# Reading the surface of an ExbD/TolR family protein, one replacement at a time

The surface covered here is small and mostly greasy. A helix presents alanines and valines, a nearby loop adds a proline, and another loop brings a serine and a pair of lysines. The target is an ExbD/TolR family protein from Pseudomonadota, and the binder is an antibody Fv, a heavy-chain and a light-chain variable domain. Every structure below is a computed model, and every effect is calculated from scores of the modelled interface, not measured in an experiment. Whether any of these designs really binds is unknown.

Target sequence: PPPSTNPPDKDPVVHTVVIDFDGTIYWDNDALPNQAAVDAKMVEIGALPVADQPEVHIKPNKLVDYGAVAAVMASAQRNSVKKMGMVGNEQYV

Starting binder, heavy chain then light chain: VH: EVQLQQSGAELVRPGASVKLSCTTSGFTITDIALHWVKQRPEQGLEWIGRLVARAGVTKYDPKFQGKATITVDTSSNTAYLHLSSLTSEDTAVYYCDGFIPSDDIRYWGPGTSVTVSS VL: DIVMTQSPSSLTVTTGEKVTMTCKSSQSLYVSYLKKNYLTWYQQKPGQSPKLLIYWASTRESGVPDRFTGSGSGTDFTLSISGVQAEDLAVYYCQNVYSLPETFGAGTKLELK

Numbers run straight along each chain as shown, not by an antibody numbering scheme.

In the starting model, heavy-chain A33 and V52 rest on the target's A47, while R54 lies over A40 and V43. Heavy-chain P101 touches G46 and A47, and its backbone hydrogen-bonds to S80. On the light chain, V31, Y38 and Y98 cover V50, L100 and E102 meet P49, and L34 sits against K82. This is the first baseline. Each candidate changes the current baseline, and its replacements are kept only if it scores higher.

## CDR-H1 at the helix

The first candidate combines heavy-chain A33L with light-chain V97I. A33 is a small contact against the target's A47, and V97 only grazes P49. The pair scores below the baseline, which stays as it was. The model finds no reliable placement for the variant, so there are no new contacts to read. One possible reason is bulk: leucine is larger than alanine and may crowd the surface at A47.

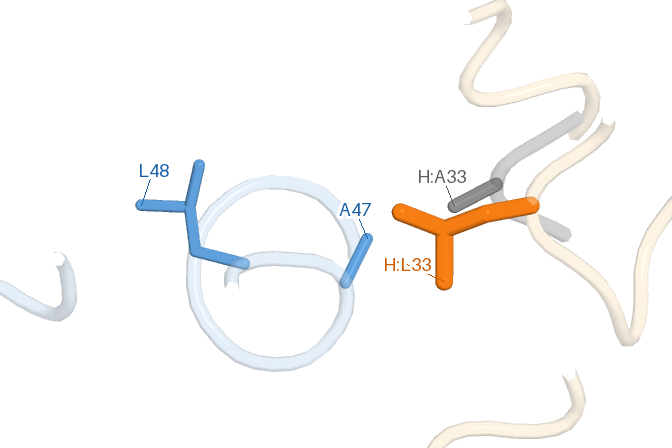
Heavy-chain A33L near the target's A47 and L48, with the old side chain gray, the new one orange and the target's residues blue. Throughout, dashed lines are the polar contacts of just the one model drawn; the text counts only contacts that most of the models share.

## The light chain beside the lysines

Next come heavy-chain D103N and light-chain L34M. D103 has no lasting contact with the target, while L34 lies against K82. This candidate scores above the baseline, and both replacements are carried forward. M34 keeps the contact with K82, N103 still touches nothing steadily, and neighboring light-chain Y33 now reaches K82 and K83. An aromatic ring beside positively charged lysines is often favorable, which may contribute, though the model does not separate the two replacements.

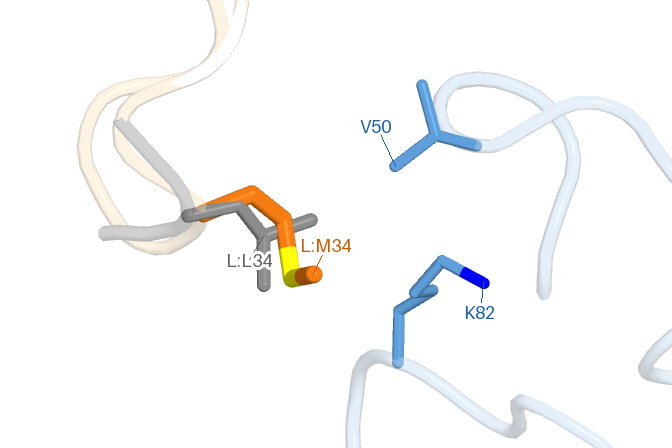
Light-chain L34M beside the target's V50 and K82.

Two light-chain rings change together in the following candidate: Y33W and Y38F. Y33 covers the target's K82 and K83, and Y38 covers V50. The result falls far below the baseline, so neither replacement is kept. No dependable pose emerges, and the contacts therefore cannot say which change does the damage. Tryptophan's extra size may be awkward in this arrangement.

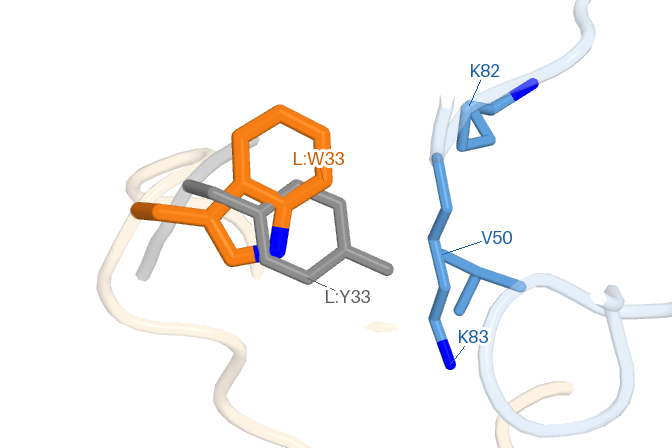
Light-chain Y33W laid onto the earlier design's pose, near the target's V50, K82 and K83.

## CDR-H3 and its light-chain neighbors

Heavy-chain P101L is now paired with light-chain Y38F. P101 rests on the target's G46 and offers a backbone hydrogen bond to S80; Y38 again covers V50. Scored against the baseline, the candidate is far below, and the baseline is unchanged. The model cannot place it with any confidence, so the contacts leave the cause open.

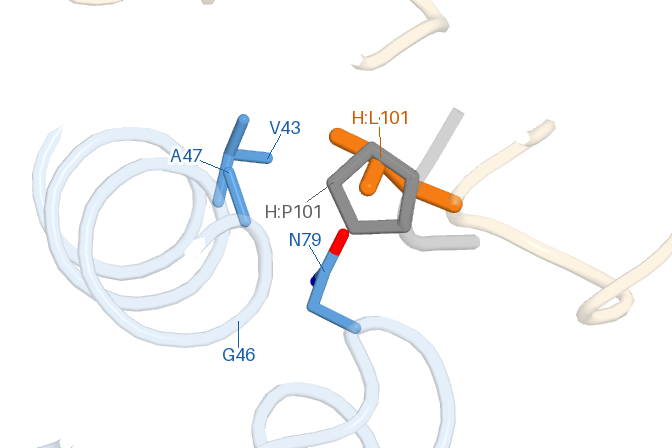
Heavy-chain P101L near the target's V43, G46, A47 and N79.

Three replacements arrive at once in the next candidate: heavy-chain F99E, light-chain Y33W and light-chain V97N. F99 packs against the target's A47, Y33 against K82 and K83, and V97 just brushes P49 and V50. The score rises far above the baseline, and all three are carried forward.

The binder also shifts on the surface. W33 now spans the target's E55, H57, K83 and M84, while E99 has no steady contact and N97 only skims V50. The heavy chain trades its A33, A55 and R54 contacts with A47, E44 and A40 for others: the R50 side chain hydrogen-bonds to the backbone of A47, and R54 hydrogen-bonds to N79, though it also sits near the like-charged R78. Tryptophan's broad ring probably helps to cover the new area, but no single replacement can claim the gain.

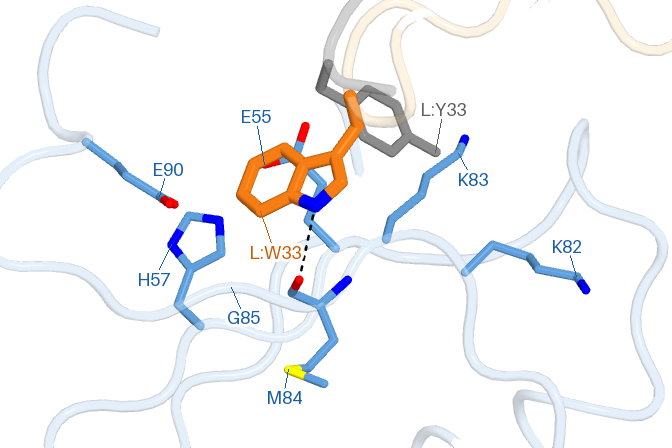
Light-chain Y33W in the new pose with the old binder laid onto it, near the target's E55, H57, K82, K83, M84, G85 and E90.

## W33 on the strands, R54 on the helix

A further candidate joins heavy-chain L34I and V57I with light-chain W33Y. L34 makes no lasting contact, V57 packs on the target's A47, and W33 lies across E55, H57, K83 and M84. It scores below the baseline, and nothing is kept. I57 still touches A47 and I34 still touches nothing. Y33 gives up H57, although its side chain gains a hydrogen bond to the backbone of G85. The smaller ring's reduced coverage may matter, but the three changes are not separated.

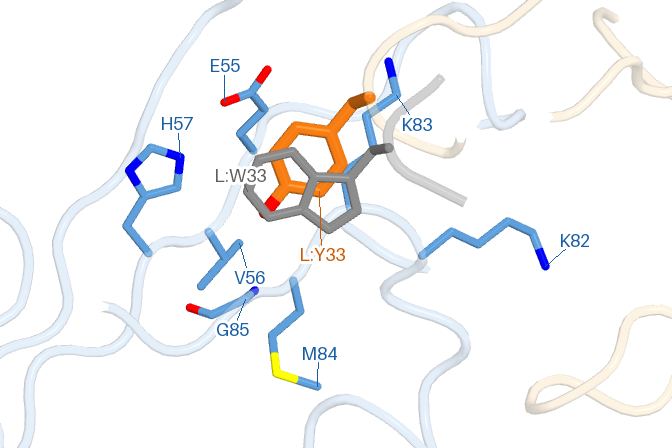
Light-chain W33Y near the target's E55, V56, H57, K82, K83, M84 and G85.

Then heavy-chain R54G and V57L are combined with light-chain S28T. R54 packs on the target's V43 and hydrogen-bonds to N79, despite its closeness to R78; V57 sits on A47, and S28 has no steady contact. This candidate lands far below the baseline, which is retained. The model yields no trustworthy pose. Glycine has no side chain to replace what R54 does, a likely part of the loss, though V57L and S28T came with it.

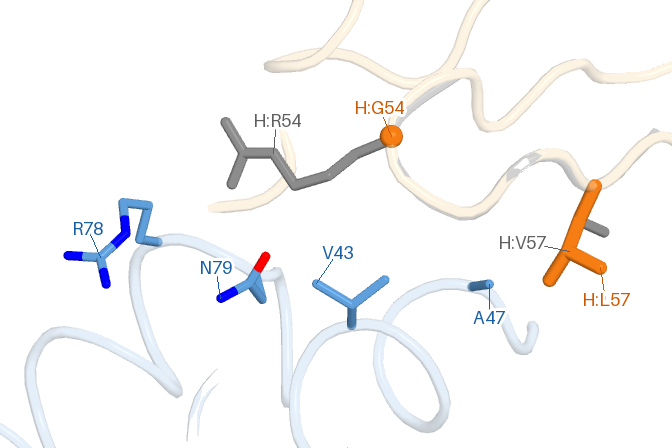
Heavy-chain R54G and V57L laid onto the earlier design's pose, near the target's V43, A47, R78 and N79.

## R50 and Y98 on the same helix

Heavy-chain R50K and light-chain Y98W form the next pair. The R50 side chain hydrogen-bonds to the backbone of the target's A47, while Y98 packs on A51 and shares a backbone-to-backbone hydrogen bond with it. The score drops far below the baseline, and both replacements are discarded. The binder adopts a different pose: K50 only grazes L63, and W98 lies on K62. Tryptophan may be too bulky for the place beside small A51, but R50K could equally be involved.

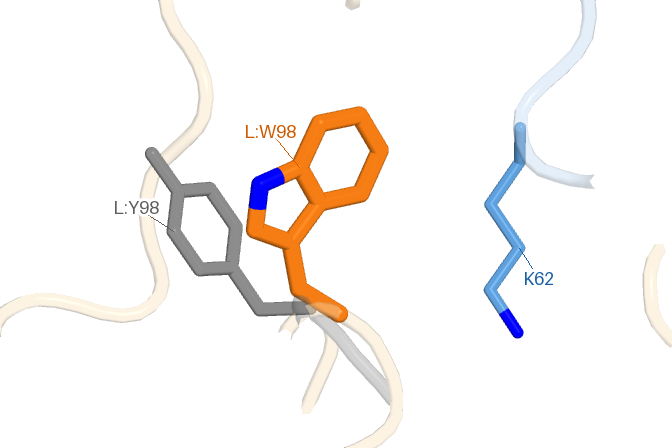
Light-chain Y98W in its new pose with the old binder laid onto it, near the target's K62.

## CDR-H3 at S80

Heavy-chain P101L and light-chain Y38F return together, this time on the shifted baseline. Here P101 packs on the target's S80 and makes backbone hydrogen bonds to S80 and K82, and Y38 covers V50. The candidate scores above the baseline, so both replacements are now carried forward.

L101 keeps the packing and the backbone hydrogen bond at S80, though not the one to K82. F38 covers K82 as well as V50. Elsewhere, W33 gains a hydrogen bond to E55 and contact with G85, Y98 touches V50, and R54 is no longer flagged as crowding R78. Since the same pair scored far lower in the earlier pose, its value seems to depend on the surrounding arrangement.

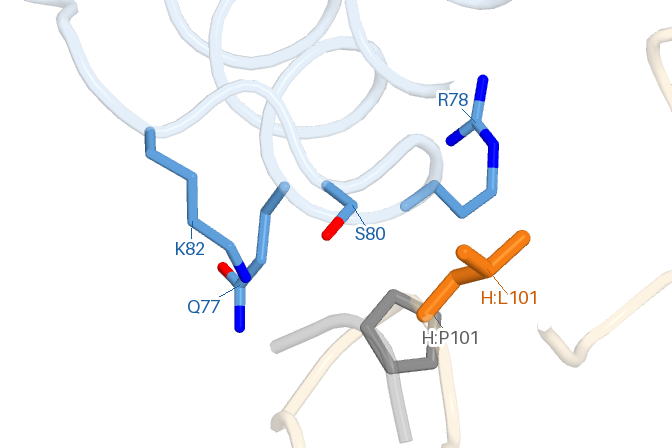
Heavy-chain P101L near the target's Q77, R78, S80 and K82.

## CDR-H2 along the helix and its end

Heavy-chain R54N comes with light-chain F38Y. R54 packs on the target's V43 and its side chain hydrogen-bonds to N79 and to the backbone of R78; F38 covers V50 and K82. The outcome is far below the baseline, which does not change. N54 still meets V43 but loses both hydrogen bonds, and Y38 loses K82. Contacts from L101 to S80, W33 to H57 and Y98 to V50 also vanish. Asparagine is polar but shorter than arginine, so reach is a plausible factor.

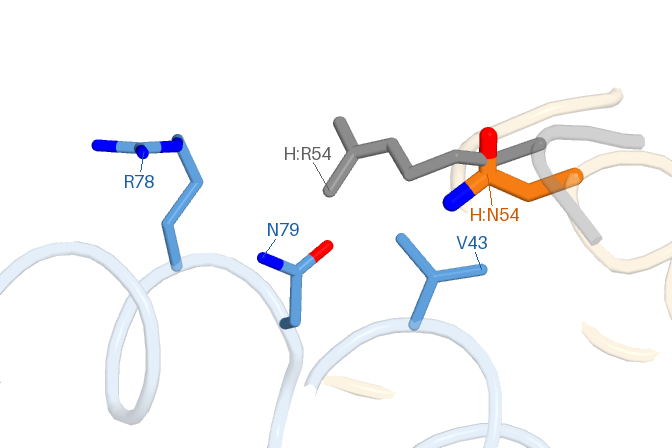
Heavy-chain R54N near the target's V43, R78 and N79.

Another candidate carries heavy-chain R50F and light-chain M34Y. R50 holds the backbone of the target's A47 through its side chain, and M34 packs on K82. Its score is far below the baseline, and neither replacement stays. No pose can be relied on. Phenylalanine cannot form the hydrogen bond that R50 makes, which may explain part of the drop; M34Y's share is unknown.

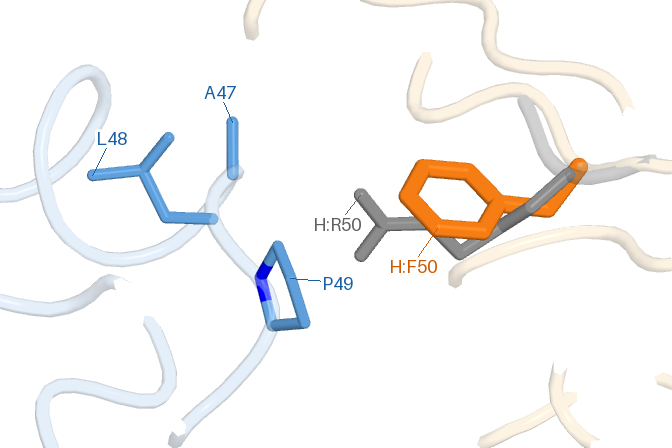
Heavy-chain R50F laid onto the earlier design's pose, near the target's A47, L48 and P49.

## Around K82 and the neighboring helix

Now heavy-chain L101E joins light-chain W33Y and M34Y. L101 packs on the target's S80 and hydrogen-bonds to it through its backbone. W33 hydrogen-bonds to E55 and spans H57, K83, M84 and G85, while M34 covers K82. The trio scores far below the baseline, and all three are dropped. The modelled placement is too uncertain to interpret. Losing tryptophan's broad surface is one possible cause among three.

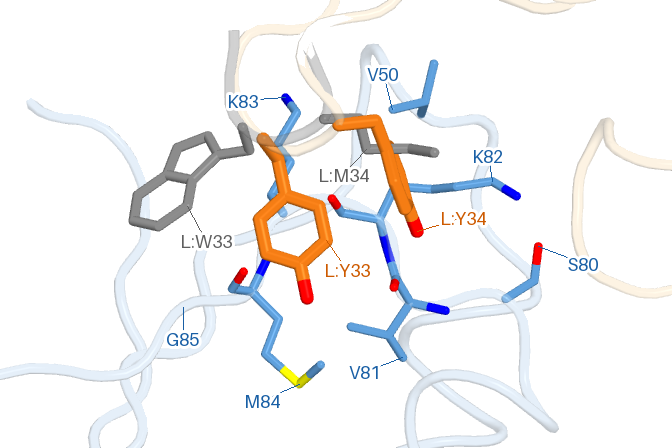
Light-chain W33Y and M34Y laid onto the earlier design's pose, near the target's V50, S80, V81, K82, K83, M84 and G85.

Light-chain M34Y appears again, now with light-chain Y98I. M34 packs on the target's K82; Y98 packs on V50 and A51 and pairs with A51 through the backbone. This candidate scores below the baseline, and the baseline holds. Yet Y34 keeps K82, I98 keeps both packing contacts and has backbone hydrogen bonds with V50 and A51, and V31 gains K83. The listed contacts do not explain the lower score.

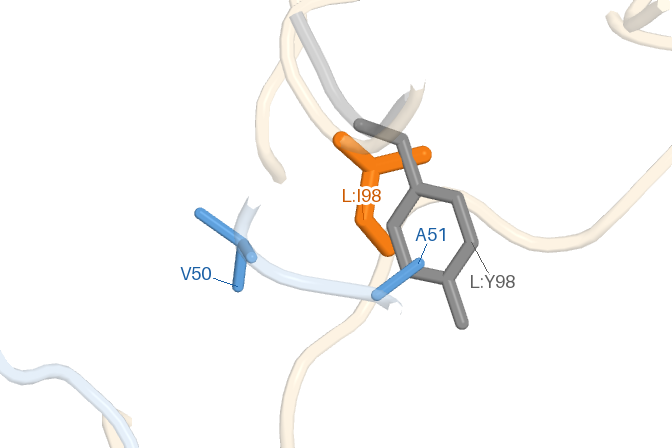
Light-chain Y98I near the target's V50 and A51.

## The edges of the paratope

Heavy-chain R54F is tried with light-chain N97D. R54 bridges the target's V43, R78 and N79 as before, and N97 merely brushes V50. The score is far below the baseline, and the pair is left behind. The model gives no clear pose. Phenylalanine cannot make R54's hydrogen bonds, a probable contribution, although N97D is not tested apart from it.

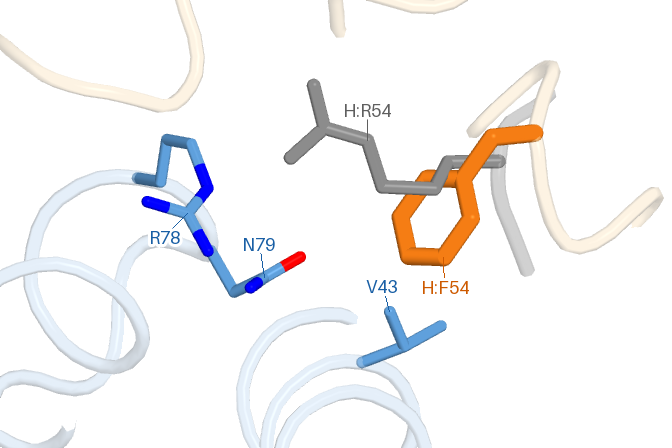
Heavy-chain R54F laid onto the earlier design's pose, near the target's V43, R78 and N79.

Finally, heavy-chain A55Y is combined with light-chain W33F. A55 lightly touches the target's V43 and A47; W33 hydrogen-bonds to E55 and covers H57, K83, M84 and G85. Once more the result is far below the baseline, and neither replacement is adopted. Y55 gains packing on V43 and E44, but R54 loses its hydrogen bond to the backbone of R78 and V57 loses A47. F33 keeps E55, K83 and M84 but not H57, G85 or the hydrogen bond. Phenylalanine is smaller and cannot hydrogen-bond through its side chain, which may account for some of the fall.

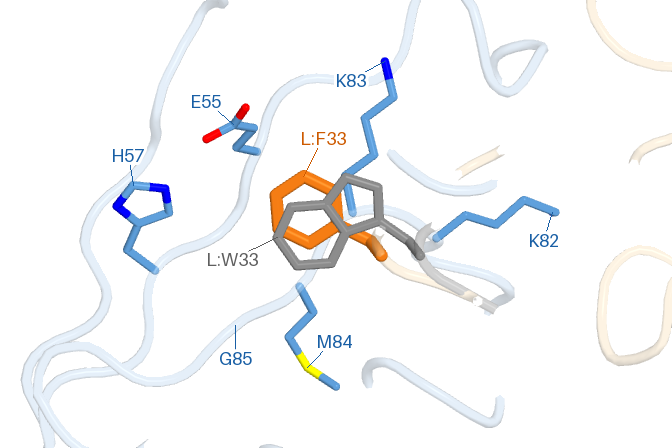
Light-chain W33F near the target's E55, H57, K82, K83, M84 and G85.

## The assembled interface

The best-scoring design is therefore the baseline formed when P101L and Y38F were accepted. It carries heavy-chain F99E/P101L/D103N and light-chain Y33W/L34M/Y38F/V97N, and it scores far above the starting binder.

Final binder, heavy chain then light chain: VH: EVQLQQSGAELVRPGASVKLSCTTSGFTITDIALHWVKQRPEQGLEWIGRLVARAGVTKYDPKFQGKATITVDTSSNTAYLHLSSLTSEDTAVYYCDGEILSNDIRYWGPGTSVTVSS VL: DIVMTQSPSSLTVTTGEKVTMTCKSSQSLYVSWMKKNFLTWYQQKPGQSPKLLIYWASTRESGVPDRFTGSGSGTDFTLSISGVQAEDLAVYYCQNNYSLPETFGAGTKLELK

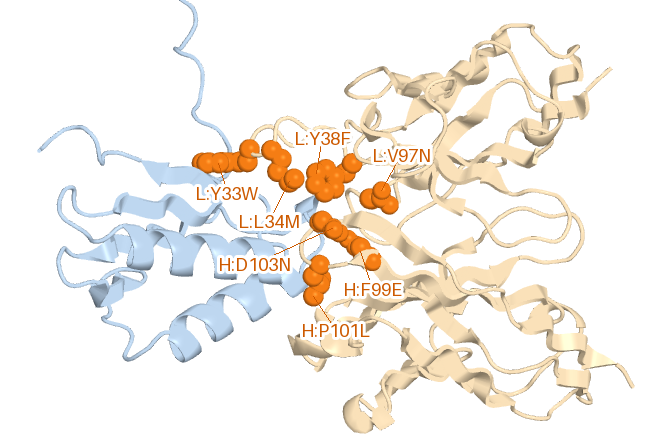
The whole final complex, with the target pale blue, the binder pale orange and the side chains that differ from the start shown as orange spheres.

## What this target wants from a binder

The predictions favor an interface with distinct jobs for each chain. On the heavy chain, R50 and R54 supply long, polar side chains that hydrogen-bond around A47, R78 and N79. Every replacement tried at either position scores far lower, though always alongside another change. V52 and V57 add small greasy contacts at A47. L101 suits S80 in the final pose, and D104 forms a modelled salt bridge with K82.

On the light chain, the broad, aromatic W33 covers E55, H57, K83, M84 and G85. Tyrosine and phenylalanine there score lower in the final arrangement, again in combinations. M34 and F38 pack on K82, with F38 also covering V50. Y98 suits V50 and A51 better than tryptophan or isoleucine in the combinations tried, while V31 and L100 add greasy contacts at V50 and P49.

The predictions advise caution with bulk at heavy-chain A33 and A55, with shortening or removing R54's side chain, and with tyrosine in place of M34. None of these was tested alone. Context matters too: Y33W and P101L/Y38F score poorly in the early pose and appear in higher-scoring candidates once the surroundings differ, so a replacement is best judged together with the pose it must fit.